# A minibinder against a ParB/Sulfiredoxin domain-containing protein

The target is a ParB/Sulfiredoxin domain-containing protein from Eubacteriales.

Target sequence: MFTLTSTLQYAEAGRIEEWVHLFLNDEGNNVPFSEGLKLEKRYYFGPLKFKLDMFARCCGPEPNNKYVVDGEGFEKHVSELQKRIKDGWDMPPLIVNYFNGTFELNDGNHRYEALKRSGIDEYFFIVWTTDKPDAINFSKEFCQM

Starting minibinder: GIRVLKTMTDPDVAFTLHLIRIRVLEKGDLTNDDLDDYEDRLVAAVDSPKVKAHIRRQIARLK

Modelled complex:
């Protein structure tokens, strides 16, 4: 089962990249993203807790979104996710890309919106980068406790 | 239709392929000609031969 708890266990074992691929090929249902990630070496961080305001959806019904989708379907899906969150869903982390100082939500646009509407202002994210300078910069800025 | 940007990063490609795949799986309303058009536009949006091959492979699986 793909849960935040299992993700934290994978991360503690140094296996977060493996978890990402298992998730995307199963519950995440995003094989092209999984295979695309394997085309180059990527650097993975997390799950790490961030304020949701650090990020924005890139997908949704709003016409100026990078990826515009059907409004009724989007609203229905977000409402279903809010119910699961209210019922105590051990929700897996969202996945974001860090590139040249900016973040983009790759997986979890519906879950992001559901969290926001549920009044939750922080959650767990897995962050990935492609080049080593981004990995170093991300680590310096966000991975110091 | 599903938006294809003129220049795409790896995340752009991944998200666009995801949306195309979900539309095929959930609605089944894309013809092989539609998929060929998406493939041509995606391949034109990237420079890397590895990424071009990846796009072609993912589109081929939907046919």
């Amino acid at each position: 089962m793909f849960t935040l708890t299992s993700t934290l266990q994978y991360a503690e074992a140094g296996r977060i990249e493996e978890w990402v691929h298992l998730f995307l090929n199963d519950e995440g249902n995003n094989v092209p993203f999984s295979e695309g990630l394997k085309l180059e070496k990527r650097y993975y961080f997390g799950p790490l807790k961030f304020k949701l305001d650090m990020f924005a959806r890139c997908c949704g019904p709003e016409p100026n979104n990078k990826y515009v989708v059907d409004g009724e379907g989007f609203e229905k899906h977000v409402s279903e996710l809010q119910k699961r969150i209210k019922d105590g869903w051990d929700m897996p982390p969202l996945i974001v890309n860090y590139f040249n100082g900016t973040f983009e939500l790759n997986d979890g646009n519906h879950r992001y919106e559901a969290l926001k509407r549920s009044g939750i202002d922080e959650y767990f994210f897995i962050v990935w980068t492609t080049d080593k300078p981004d990995a170093i910069n991300f680590s310096k800025e966000f991975c110091q406790m | 239709g599903i938006r294809v940007l003129k220049t795409m990063t790896d995340p752009d490609v991944a998200f666009t392929l995801h949306l195309i795949r979900i539309r095929v799986l959930e609605k089944g309303d894309l013809t092989n000609d539609d998929l060929d058009d998406y493939e041509d536009r995606l391949v034109a949006a990237v420079d890397s031969p590895k990424v071009k091959a990846h796009i072609r492979r993912q589109i081929a699986r939907l046919k």

The structures here are modelled, and every statement about binding is a computed prediction drawn from the modelled interface, not a measurement.

## Helix 1 beside N29, N30 and P32

The first design makes the replacement L17G in the binder's helix 1. It is predicted to associate far less readily than the running best, which at this point is the starting design. L17 packs against the target's P32, a helix residue, and G17 hardly reaches it. The likely reason is that glycine has no side chain to fill the space leucine leaves. The pose also shifts: the binder's F15 loses the target's C58 and C59, while its D10 gains a hydrogen bond to T130 and its A14 packs on W128. The starting design stays the running best.

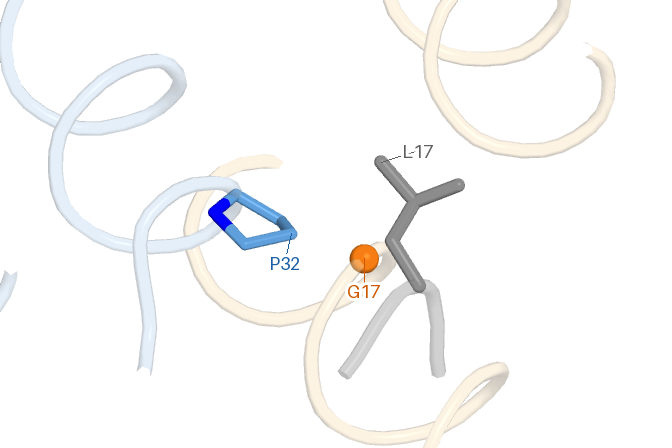
Close-up of L17G beside the target's P32, with the old side chain in gray, the new one in orange and the target in blue. Here and below, any dashes link polar atoms that lie close in one sampled model; some don't hold up in repeat predictions, and the text doesn't count them.

The next design makes the replacement H18S, one residue along helix 1. With S18 in place, predicted binding falls sharply. H18 both hydrogen-bonds to the target's loop residue N30 and packs against it. S18 keeps the hydrogen bond but loses the packing, probably because serine is so much smaller. The hydrogen bond alone therefore does not preserve the prediction. Elsewhere, the binder's P11 no longer touches the target's N97. The starting design remains the running best.

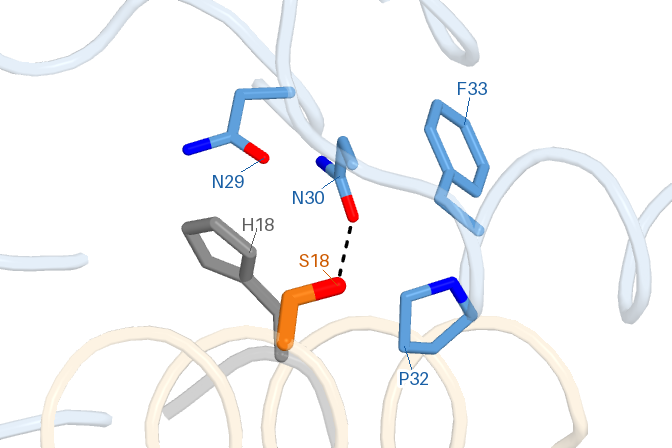
Close-up of H18S, with the target's N29, N30, P32 and F33 drawn.

The next design makes the replacement R21I, further along the same helix. In the predictions, R21I appears to compromise binding badly. The side chain of R21 hydrogen-bonds to the target's N29, at both its backbone and its side chain, and also packs on P32. I21 keeps only the packing on P32. Isoleucine is nonpolar and cannot replace those hydrogen bonds, which plausibly explains the loss. The binder's F15 also gives up contacts with the target's C58 and N106. The running best does not change.

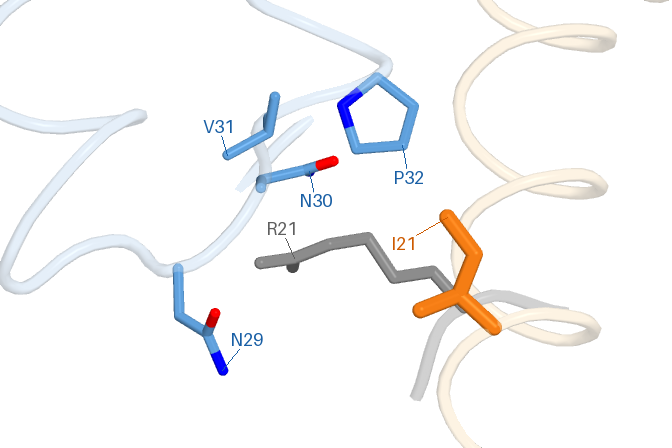
Close-up of R21I, with the target's N29, N30, V31 and P32 drawn.

## Helix 1 from W128 back to N30

The next design makes the replacement P11I, near the start of helix 1. Should it be made, recognition of the target is predicted to improve, by a clear margin. P11 packs on the target's N97 and W128; I11 keeps W128 and lets N97 go. Isoleucine is still nonpolar, which plausibly suits the large aromatic face of W128. Two other binder residues gain packing, L19 on the target's V69 and R21 on its V31, while the backbone of the binder's D12 loses its hydrogen bond to Y67. How much each change contributes is not clear. P11I is carried forward as the new running best.

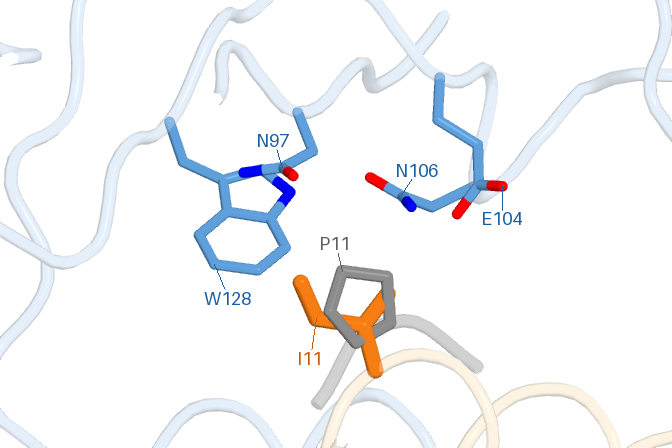
Close-up of P11I, with the target's N97, E104, N106 and W128 drawn.

The next design makes the replacement H18N, returning to the helix 1 position opposite the target's N30. Predicted affinity following H18N turns out about unchanged. N18 retains both the hydrogen bond to N30 and the packing against it, and adds contact with the target's P32. Asparagine is polar and large enough to do both jobs, a likely reason for the level result. The binder's L5 also comes to rest on the target's K66. With no predicted gain, H18 stays in the running best.

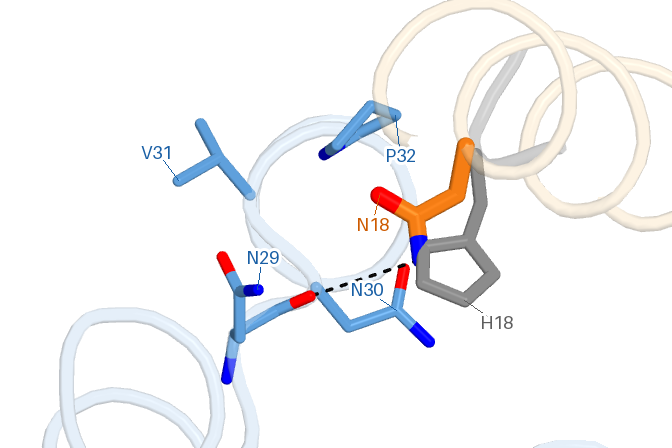
Close-up of H18N, with the target's N29, N30, V31 and P32 drawn.

The next design makes the replacement H18L at that same position. This variant is predicted to associate far less readily than the running best. H18 offers the target's N30 a hydrogen bond as well as packing. For L18 the model does not settle on a reliable placement, so no new contacts can be read. Leucine has bulk but no polar group for N30, and that missing polarity is a plausible cause. The running best keeps H18.

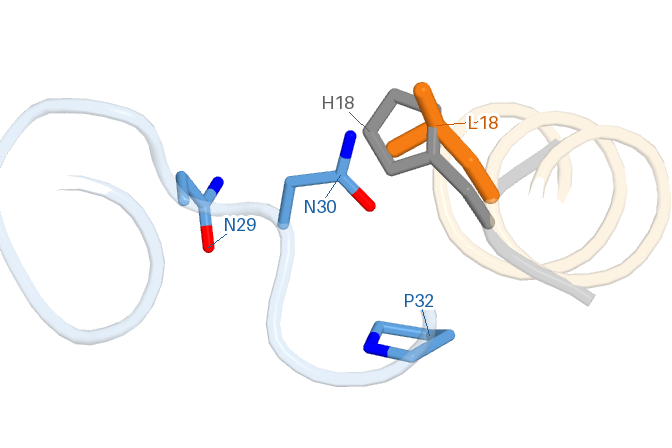
Close-up of H18L, with the target's N29, N30 and P32 drawn.

## Around Y67, and helix 3 near L39

The next design makes the replacement F15E, in the middle of the helix 1 contact surface. With E15 in place, predicted binding falls steeply. F15 packs on four target residues: the loop residues C58, C59 and Y67, and N106 on a strand. E15 touches only Y67. A negative charge probably sits poorly where a nonpolar ring was. Neighboring binder residues lose contacts too: D12 its hydrogen bond to Y67, L19 its packing on V69, and R21 its packing on V31. F15 stays in the running best.

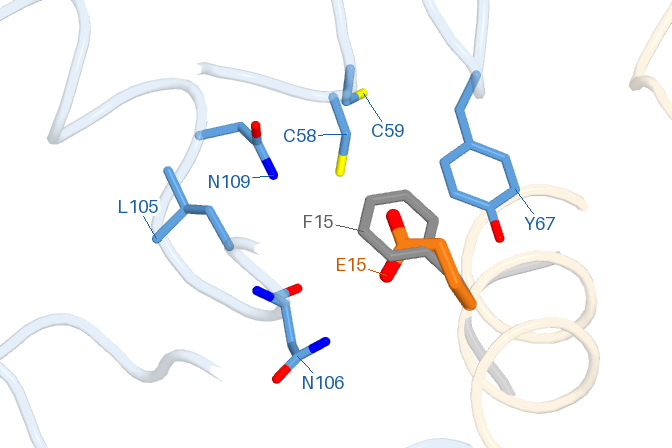
Close-up of F15E, with the target's C58, C59, Y67, L105, N106 and N109 drawn.

The next design makes the replacement V51I, in the binder's helix 3. In the predictions, V51I appears to be neutral. V51 sits at the margin of the interface, only just reaching the target's L39, and I51 does no more. Both side chains are nonpolar and the extra carbon brings no new contact, so a level result is unsurprising. The running best keeps V51.

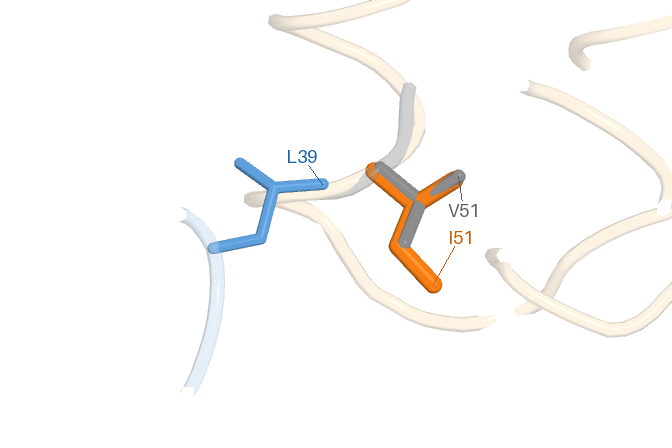
Close-up of V51I, with the target's L39 drawn.

The next design makes the replacement L19K, back in helix 1. Should it be made, recognition of the target is predicted to deteriorate severely. L19 packs on the target's Y67 and V69, whereas K19 has only a marginal contact with Y67. Lysine's charge is probably a poor match for a spot that leucine fills with nonpolar surface. The pose shifts as well: the binder's F15 loses C58, C59 and N106, while I11 gains F33 and G36 and L5 gains K66. Those gains do not rescue the prediction, and L19 stays in the running best.

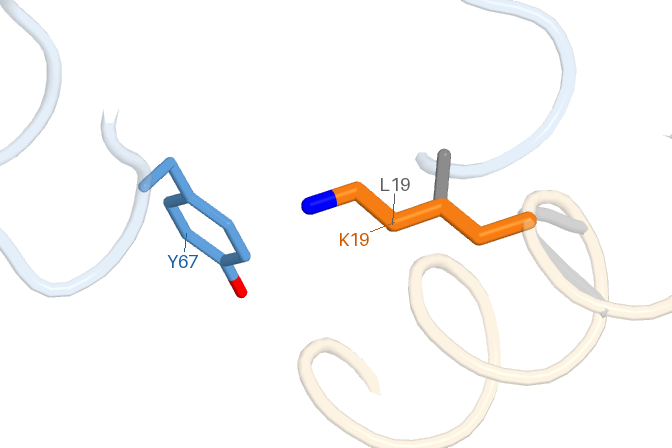
Close-up of L19K near the target's Y67, with the old binder laid onto the new pose.

## Helix 1 near N29, and helix 3 near E35

The next design makes the replacement R21Y, at the helix 1 position that faces the target's N29. Predicted affinity following R21Y turns out far lower. In the running best, R21 hydrogen-bonds to the backbone and side chain of N29 and packs on V31 and P32. Y21 only grazes N29 and loses all the rest. Tyrosine has a polar group, but it is uncharged and shaped differently from arginine, and here it forms none of those bonds. A new contact between the binder's L5 and the target's K66 does not compensate. R21 is retained.

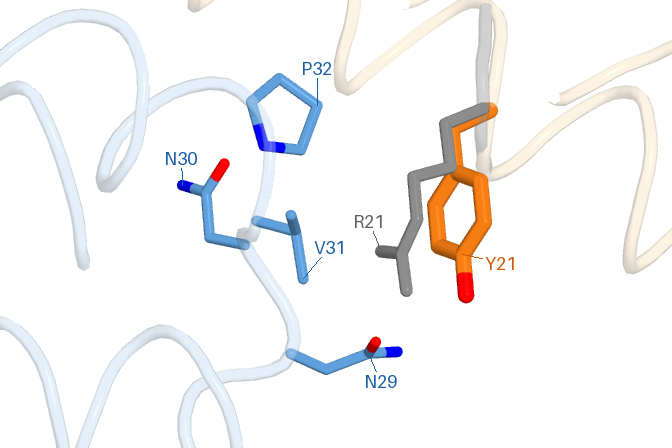
Close-up of R21Y, with the target's N29, N30, V31 and P32 drawn.

The next design makes the replacement R61Y, towards the end of the binder's helix 3. It is predicted to associate less readily than the running best, a plain loss but not among the largest. R61 forms a salt bridge with the target's E35. Y61 makes no lasting contact, and the binder's Q58 also loses its hydrogen bond to E35. Tyrosine carries no positive charge to pair with that glutamate, the likeliest reason for the drop. The running best keeps R61.

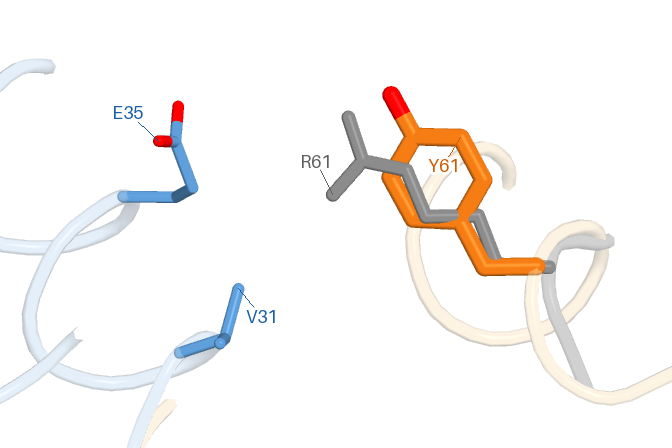
Close-up of R61Y, with the target's V31 and E35 drawn.

The next design makes the replacement L19E, again at the helix 1 position over Y67 and V69. With E19 in place, predicted binding falls heavily. E19 keeps neither of leucine's two target contacts, and the binder shifts its pose. Its F15 leaves C58 and C59 for N30, I11 picks up F33 and G36, and R3 loses a hydrogen bond to the backbone of N65. A charged side chain again appears unsuited to a nonpolar role, this time with negative charge. L19 stays in the running best.

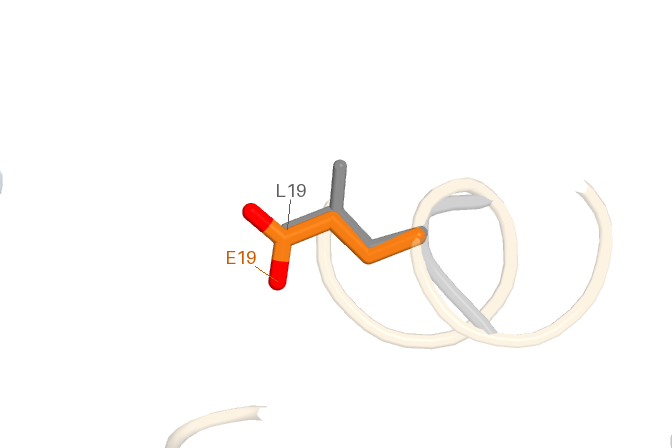
Close-up of L19E, with the old binder laid onto the new pose and no target residue close enough to be drawn.

The next design makes the replacement H54F, in the binder's helix 3. In the predictions, H54F appears to boost binding clearly. H54 packs on the target's P32, E35, G36 and L39; F54 keeps the last three and releases P32. A nonpolar aromatic ring probably suits L39 better than histidine does. The binder's I11 also gains F33 and G36, and L5 gains K66, while Q58 no longer packs on P32. These shifts may contribute. H54F joins P11I in the new running best.

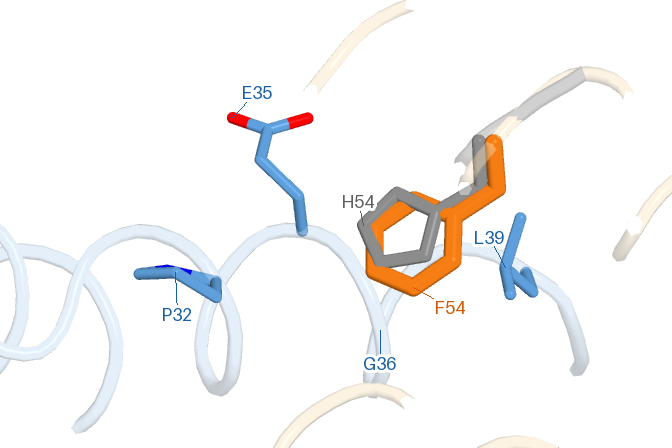
Close-up of H54F, with the target's P32, E35, G36 and L39 drawn.

## Helix 1 from K66 to N106

The next design makes the replacement D12F, near the start of helix 1. Should it be made, recognition of the target is predicted to deteriorate drastically. D12 forms a salt bridge with the target's K66 and a hydrogen bond to Y67, despite lying near the like-charged E104. The model finds no dependable placement for F12, so its contacts remain unknown. Phenylalanine cannot supply the negative charge that pairs with K66, a plausible cause. The running best keeps D12.

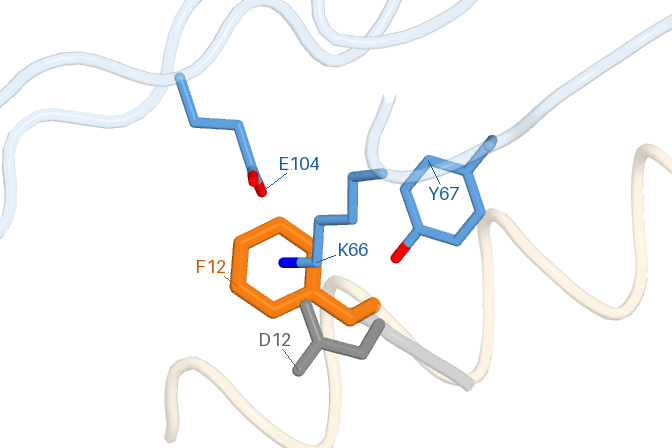
Close-up of D12F laid onto the earlier design's pose, with the target's K66, Y67 and E104 drawn.

The next design makes the replacement A14Y, on helix 1. Predicted affinity following A14Y turns out about unchanged. A14 scarcely meets the target, while Y14 packs on F33, G36 and L39 and hydrogen-bonds to R42 and the backbone of G36. Against that, the binder's D10 loses its salt bridge with R42, L5 loses K66, and I11 exchanges F33 for N97. The gains and losses may cancel out. A14 stays in the running best.

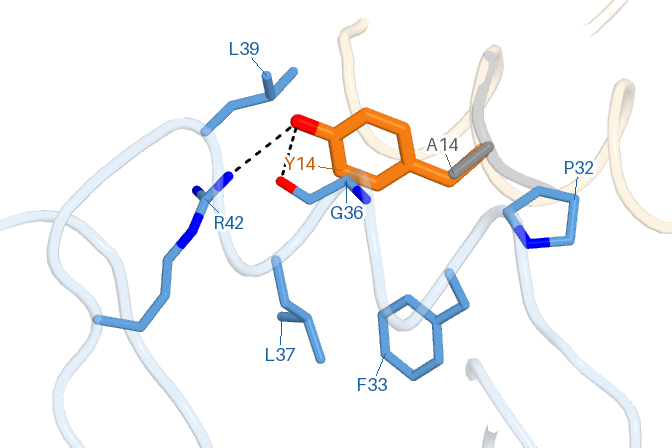
Close-up of A14Y, with the target's P32, F33, G36, L37, L39 and R42 drawn.

The next design makes the replacement F15V, at the helix 1 position facing C58, C59, Y67 and N106. This variant is predicted to associate about as readily as the running best. V15 keeps only Y67 of those four. The binder's D12 also loses its hydrogen bond to Y67 and L19 its packing on V69, while I11 gains R42. Valine remains nonpolar, which may be what matters most here, but the contacts alone do not explain why so much can be lost at no predicted cost. F15 is kept.

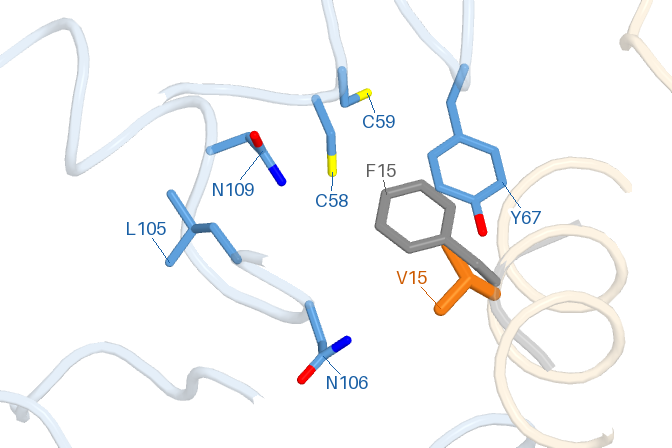
Close-up of F15V, with the target's C58, C59, Y67, L105, N106 and N109 drawn.

The overall best design carries P11I and H54F, and is predicted to bind far better than the starting design.

Final minibinder: GIRVLKTMTDIDVAFTLHLIRIRVLEKGDLTNDDLDDYEDRLVAAVDSPKVKAFIRRQIARLK

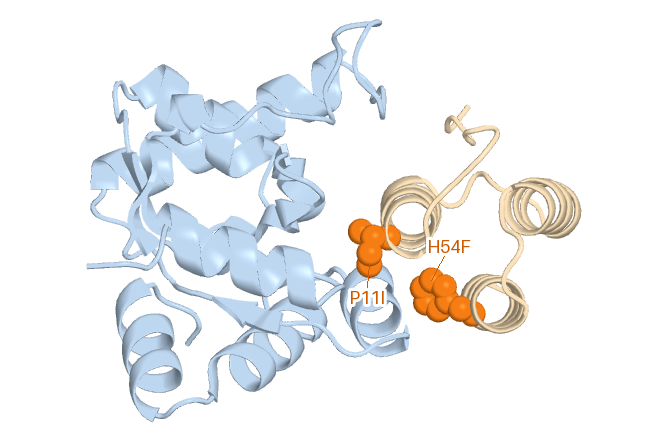
The whole final complex, with the target in pale blue, the binder in pale orange and the side chains that differ from the start as orange spheres.

## What this target wants from a binder

The predictions favor a helix 1 that alternates nonpolar and polar roles. Binder positions 17 and 19 want nonpolar bulk: leucine serves against the target's P32 at 17 and against Y67 and V69 at 19. Glycine at 17 and either charge at 19 are best avoided. Position 15 should also stay nonpolar; phenylalanine and valine are predicted to be equivalent, while glutamate is strongly disfavored. At position 11, isoleucine is favored over proline near W128.

The polar positions are just as demanding. Position 18 wants a side chain that can both hydrogen-bond to N30 and pack on it, as histidine and asparagine do; serine and leucine each fall short. Position 21 favors arginine, for its hydrogen bonds to N29. Position 12 favors aspartate, opposite K66, over phenylalanine.

On helix 3, phenylalanine at position 54 is favored against E35, G36 and L39. Arginine at 61 is favored over tyrosine opposite E35, though that comparison predates H54F, and the salt bridge is not among the final design's confident contacts. Positions 14 and 51 look tolerant of the single replacements tried, so they offer less leverage. Across the interface, the predictions favor matching the local chemistry over simply adding contacts.